# Changing a minibinder against a DUF4019 protein

The target was a DUF4019 domain-containing protein from a Gammaproteobacteria bacterium. Its site comprised the edge and face of a β-sheet, with neighbouring helices and loops.

Target sequence: MRQRRKLVSRRANRRAVWLVLLISSAACADDSEAVAAARDSVNAWLELIDTSQFSESLGRASPVLQNAITDKSWNQSLRRSRSPLGVVQSRKLLGAKFSEDLPGVPQGDYVIFGFASVFENQDNIIETVTAKKDADGIWRVAGYFIR

Starting 94-residue minibinder: MRLLFVFFAFFPDEKSLKNYLKSYKEFLLEFEEDSEEFEKEFEKFEEEVIKKFEEIEKKKGKKPKAVFGMALEDDDGDLEYDFEFYTKDGEEEQ

Folding the sequences together gives this model.
């Protein structure tokens, strides 16, 4: 029986490496609370998408998205992009990034979520959902990307 | 057919669209196992999105405010792109 476990030299690397304890996102409680609130809104929105409730998903999106696209066009686009994937089988959060500084976009608070998703007809998909904190303090979806 | 990209976003101008795409690229790179292949596919998708944006702005004299973009790979490995841009309050541009 042969088994290879990584053996690590303990001396030089350990002292140099762990110095980078930067909790810049350090997570002031506001950032963690914002990400949690945004995640709840994104998950509720994705349930509408997953069940083909596309008109409702537009109605729950940020006004900036609602004002940019008609209900008809939204429905057509999502039927073309989502229906061929089939039923979602799993979705796992990969990560989230809070940002106040997305260059070139309206000033505001954003969270970008990445999910590893498996669909009936295609696996290895990454869904990226961008949430925006709207003027009323409510987080709503403002972007959706699939890769 | 395989879905490569679907993109929904709003933006005030071309620079903003480019910045959104760059932000998504940088975010996704953290999760891609084959970053070289991903970058090639994303850069091509980005080029086609921007090219179409510029065509619409030039032809219509309007600035698109939102986009739906899709890229598909057929069984031969050829890429197909489909973009719909919206200029104001949901007005569709082809």

The binder's first strand paired with the target's backbone at Y144 and I146. Its helices covered the sheet around target F145, while its other strands met the target's helices. All structures and binding effects described here were computed, not measured in experiments.

## Design 1

The change was E to S at position 92, a loop residue that grazed target S73. Predicted binding was about the same, so the start remained the running best. Serine made no lasting contact, suggesting a peripheral position.

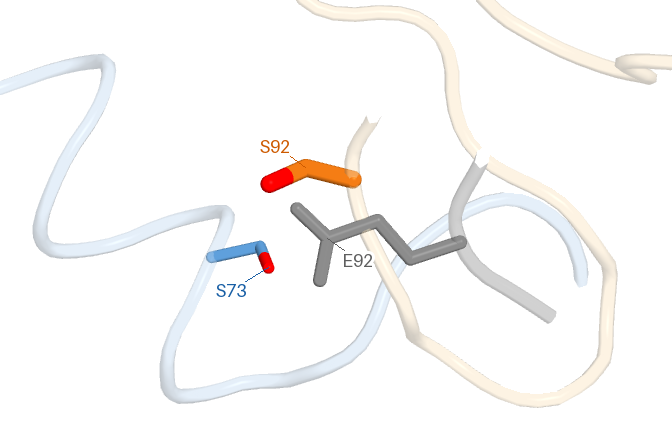
E to S at position 92 near target S73, with the old side chain gray, the new one orange and target residues blue. In every panel, a dashed line is a polar contact in that particular model; only those that persist from model to model count as bonds in the text.

## Design 2

In the second helix, F to L at position 42 replaced a ring resting on target F145. The predicted loss was large, and the change was dropped. No reliable complex emerged; the ring may have supported both the interface and the binder's fold.

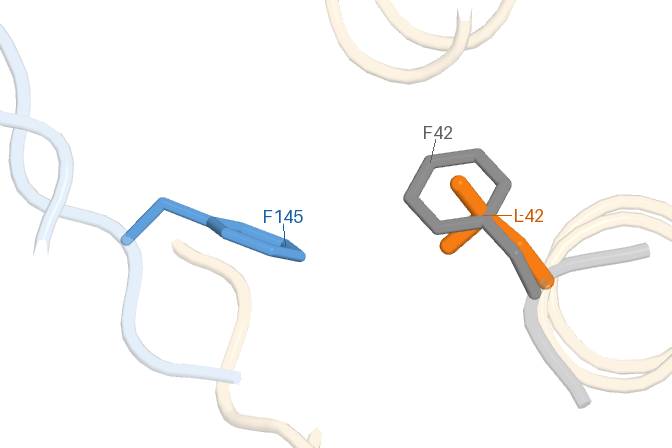
F to L at position 42, with target F145.

## Design 3

This design combined F to A at position 5 and F to E at position 68. Binder F5 had touched target F145 and R147, and binder F68 target S77 and S81. It was a far poorer predicted binder and was discarded. Its placement was uncertain, and either missing ring could have been responsible.

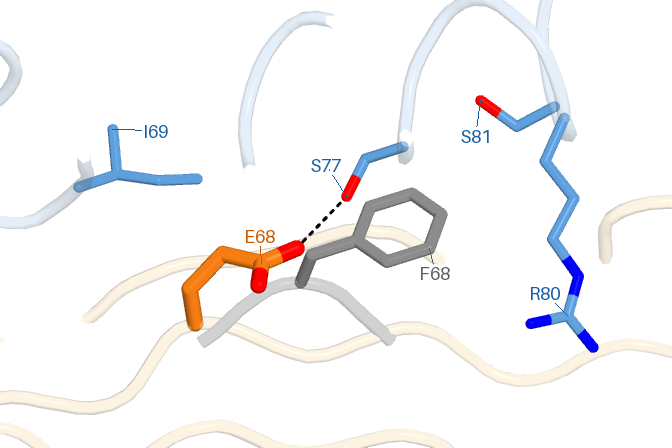
F to E at position 68, with target S77, R80 and S81.

## Design 4

L to I at position 3 altered a first-strand residue that lay against target L85 and made a backbone hydrogen bond to target Q122. The change was expected to enhance affinity and entered the running best. Both contacts persisted, so the explanation may lie in β-branched isoleucine's preference for strands.

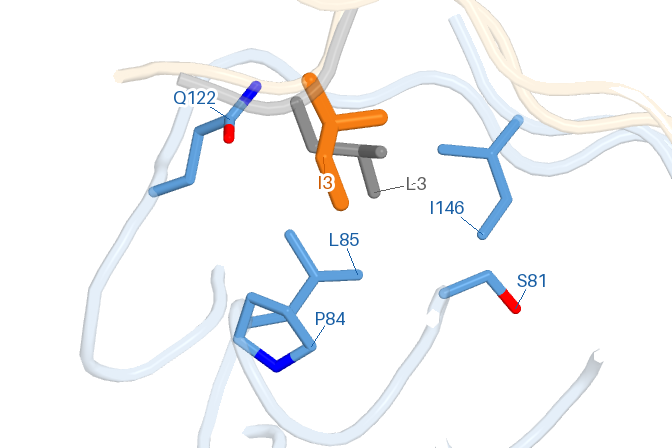
L to I at position 3, with target P84, L85 and Q122.

## Design 5

K to R at position 52 affected a second-helix residue without a stable target contact. Predicted affinity hardly moved, and lysine stayed. Arginine kept the charge and likewise found no partner.

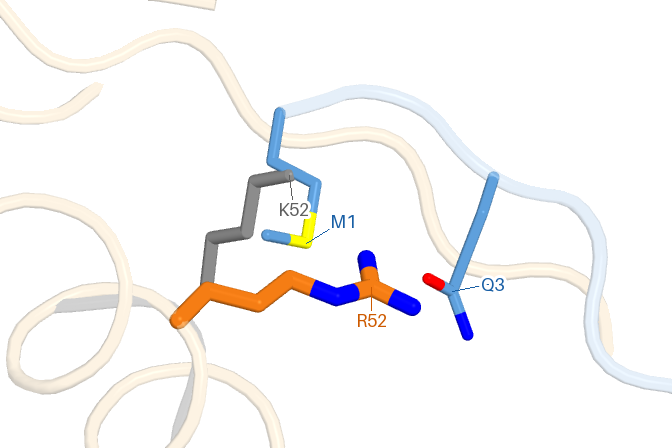
K to R at position 52, with target M1 and Q3 and the old binder superimposed on the new pose.

## Design 6

F to I at position 8 came with F to V at position 11. Binder F8, in the first strand, had touched target L65, I69 and W74; binder F11, in a loop, had no steady partner. A predicted gain made this the running best.

Binder I8 nestled against target W74 and L78 and kept the backbone bond to target Y144, while binder V11 remained unengaged. Binder F10 gained a backbone hydrogen bond to target A142. Longer strand pairing may have helped, but neither change was tested alone.

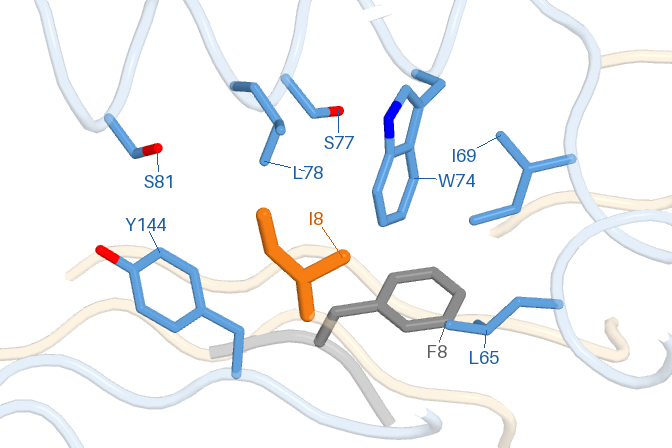
F to I at position 8, with target W74, L78 and Y144.

## Design 7

The helices received F to W at position 31, F to V at position 38 and F to L at position 45. These rings had contacted target L94, R147 and F145, respectively. Together the changes were expected to reduce affinity, and none was kept.

Binder W31 additionally reached target G114, but V38 only brushed target R147, and binder L45 and L28 lost touch with target F145. Thinner packing over that strand plausibly caused the loss.

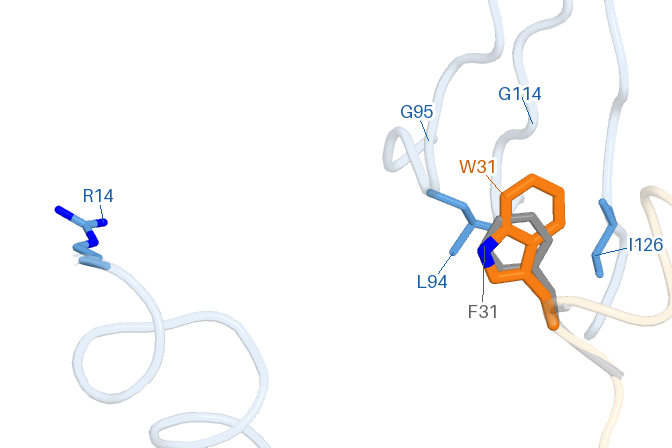
F to W at position 31, with target L94, G114 and I126.

## Design 8

F to D at position 68 replaced a second-strand ring lying against target S77 and R80. A large predicted loss followed, so phenylalanine stayed.

Aspartate formed a hydrogen bond to target S77 and a salt bridge to target R80, while binder Y86 lost its own bond to that serine. Charged groups shed water at a cost, and the new bonds probably could not repay both that and the lost aromatic packing.

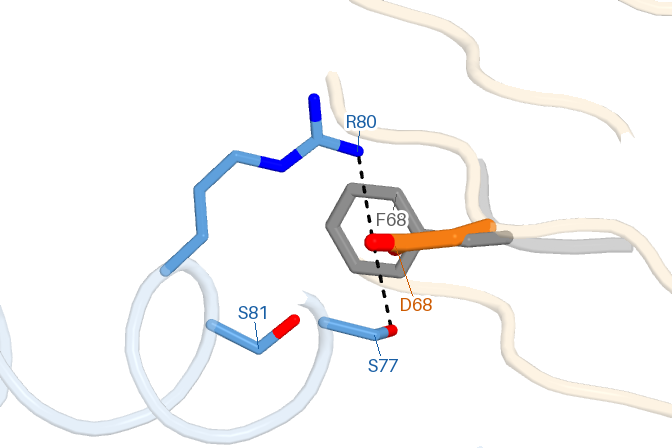
F to D at position 68, with target S77, R80 and S81.

## Design 9

F to Y at position 5 accompanied Y to F at position 86. Binder F5 had touched target F145 and R147; binder Y86 had touched target I69 and S73 and hydrogen-bonded to S77. The pair left predicted binding essentially unchanged and was not adopted.

Both rings kept their packing. A new hydrogen bond from binder Y5 to target R147 may have offset the one lost at position 86, or neither mattered much.

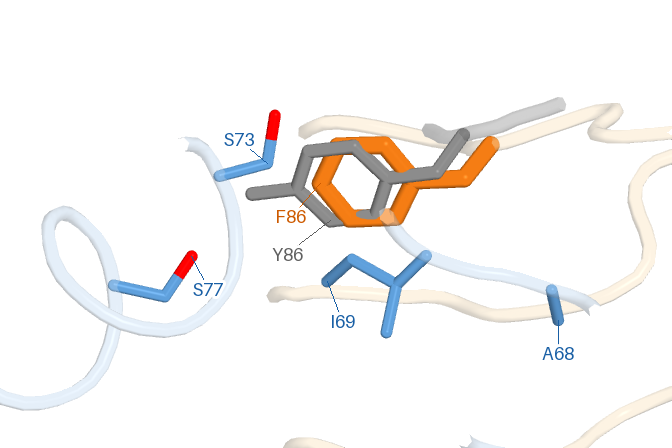
Y to F at position 86, with target I69, S73 and S77.

## Design 10

The changes were F to D at position 5, S to W at position 35 and G to Y at position 77. Binder F5 had covered target F145 and R147, binder S35 had no regular contact, and binder G77 had skimmed target R2. This was a much poorer predicted binder and was set aside.

The complex could not be modelled confidently. Placing a charge beside target F145 was a plausible cause, though the other changes could have contributed.

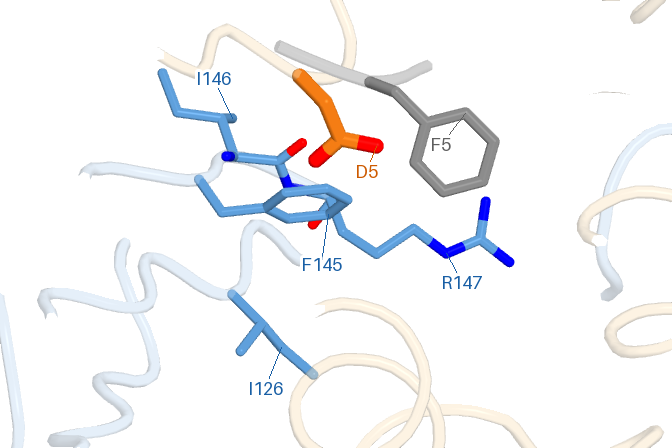
F to D at position 5, overlaid on the earlier design's pose, with target F145 and R147.

## Design 11

F to W at position 31, where the ring touched target L94, was now tried alone. Expected affinity stayed level, and the running best stood. Tryptophan added contacts with target W18 and I126 without evident benefit. This suggested that design 7 had suffered from its changes at positions 38 or 45.

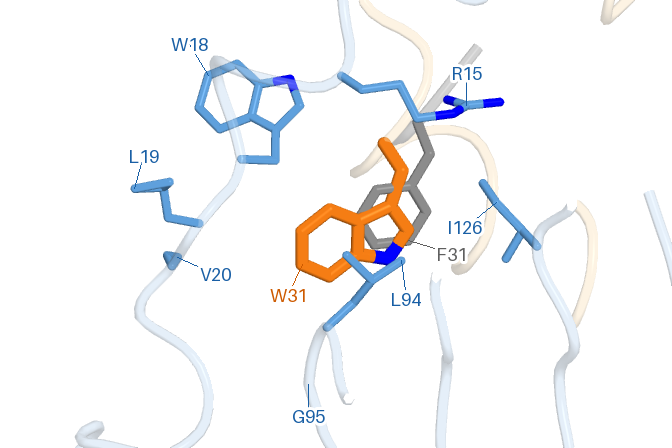
F to W at position 31, with target W18, L94 and I126.

## Design 12

I to P at position 3 replaced a residue touching target S81, P84 and L85, with a backbone bond to target Q122. The result was a predicted loss, and isoleucine was retained. Proline kept only a faint contact with target Q122, probably because its constrained backbone, lacking an amide hydrogen, suits strands poorly.

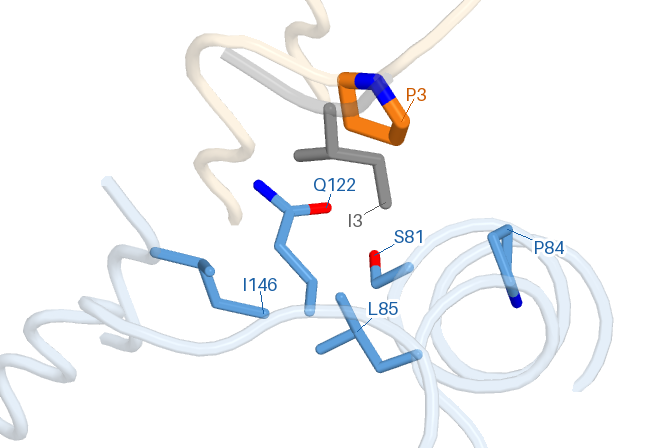
I to P at position 3, with target P84, L85 and Q122.

## Design 13

In the first strand, F to L at position 7 replaced another ring against target F145. This better predicted binder became the running best. Leucine preserved the contact, and binder E92 gained a hydrogen bond to target S73. A smaller side chain may have eased crowding, although the contacts did not establish this.

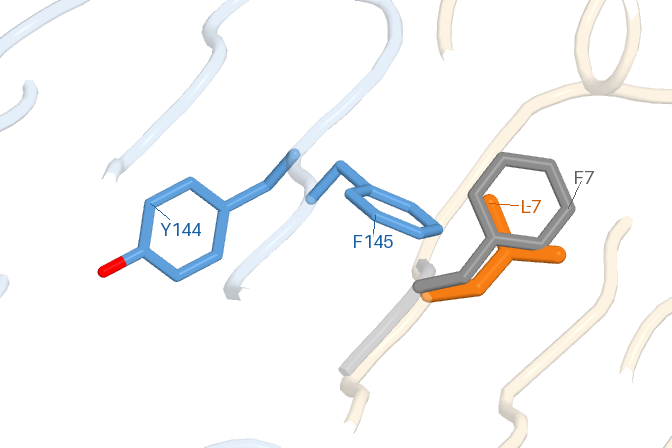
F to L at position 7, with target Y144 and F145.

## Design 14

A to M at position 66 lengthened a second-strand residue touching target I69. No appreciable change in affinity was predicted, so alanine remained. Methionine also reached target L65 and W74, but the cost of ordering its flexible chain may have cancelled any benefit.

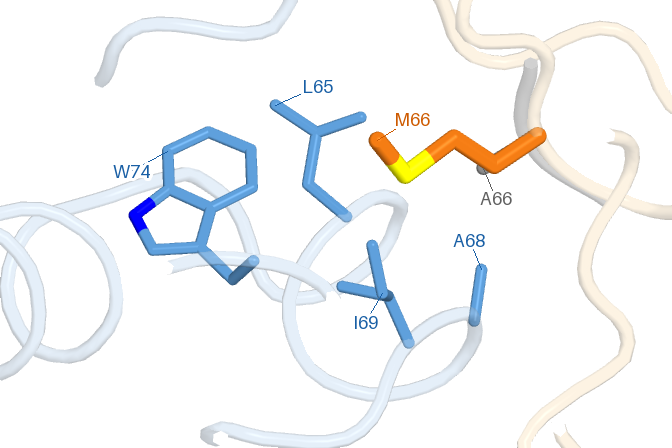
A to M at position 66, with target L65, I69 and W74.

## Design 15

This design joined L to M at position 7, S to Q at position 16 and Y to M at position 24. Binder L7 had touched target F145. In the first helix, S16 had grazed target G104, while Y24 had contacted target T128 and F145 and hydrogen-bonded to T130. The combination was expected to enhance affinity and became the running best.

Binder M7 still met target F145, and Q16 reached target P106. Binder M24 lost the hydrogen bond but added target I112, and binder Y20 settled against target F145. Better nonpolar coverage seemed a likely reason, though no single change could be credited.

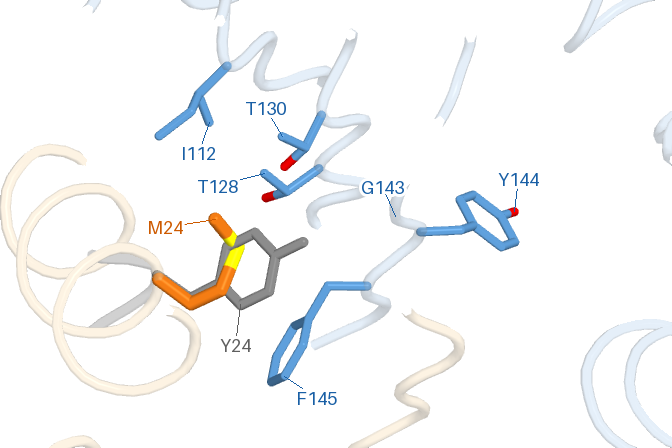
Y to M at position 24, with target I112, T128, T130 and F145.

## Design 16

F to M at position 27 replaced a first-helix ring spanning target K97, I112, F113, G114 and T128. Predicted binding was comparable, and phenylalanine stayed. Methionine touched only target K97 and I112, but a new salt bridge from binder E30 to target K97 may have compensated.

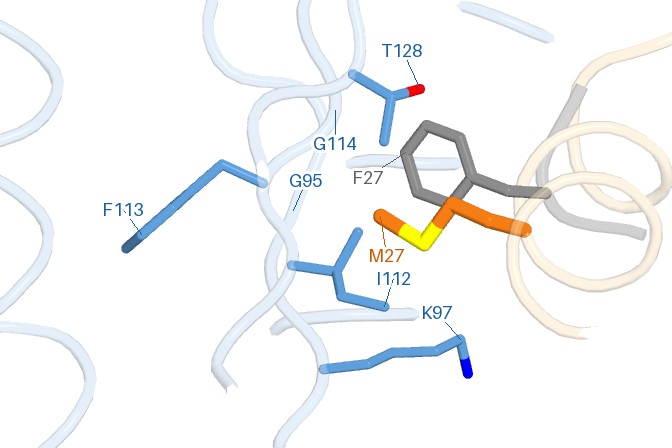
F to M at position 27, with target K97, I112, F113 and T128.

## Design 17

L to A at position 28 shortened a first-helix residue contacting target I126, F145 and R147. The change was roughly neutral for predicted affinity and was not kept. Alanine scarcely reached target R147, and packing on target F145 thinned. A salt bridge from binder E30 to target K97 again appeared, perhaps offsetting this.

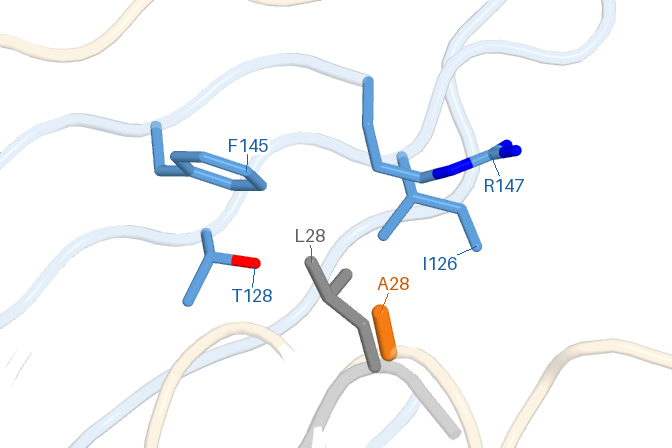
L to A at position 28, with target I126, F145 and R147.

## The final design

Design 15 was the best overall and a far better predicted binder than the start. It carried the new residues I3, M7, I8, V11, Q16 and M24.

Final sequence: MRILFVMIAFVPDEKQLKNYLKSMKEFLLEFEEDSEEFEKEFEKFEEEVIKKFEEIEKKKGKKPKAVFGMALEDDDGDLEYDFEFYTKDGEEEQ

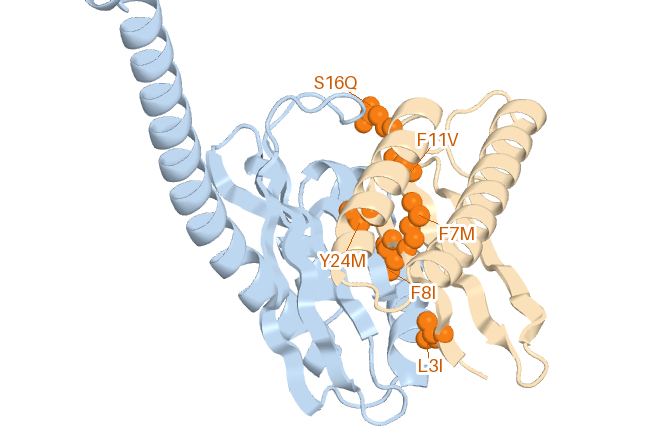
The final complex, with the target pale blue, the binder pale orange and side chains differing from the start as orange spheres.

## What this target wants

The predictions favored a hydrophobic binder strand paired through positions 6, 8 and 10 with target I146, Y144 and A142. Isoleucine suited binder position 3 and, alongside V11, position 8. Around target F145 and R147, they favored rings at binder position 42 and probably at 5 and at 38 or 45. Nonaromatic hydrophobic residues suited positions 7 and 24, although the methionines were tested only together with Q16. Against the target's helices, phenylalanine was strongly preferred to aspartate at binder position 68.

The predictions argued against proline at binder position 3, acidic residues at 68, a smaller residue at 42 and, less certainly, removing the ring at 5. Positions 27, 28, 31 and 66 tolerated the size changes tried, and extra contacts alone did not ensure a predicted gain.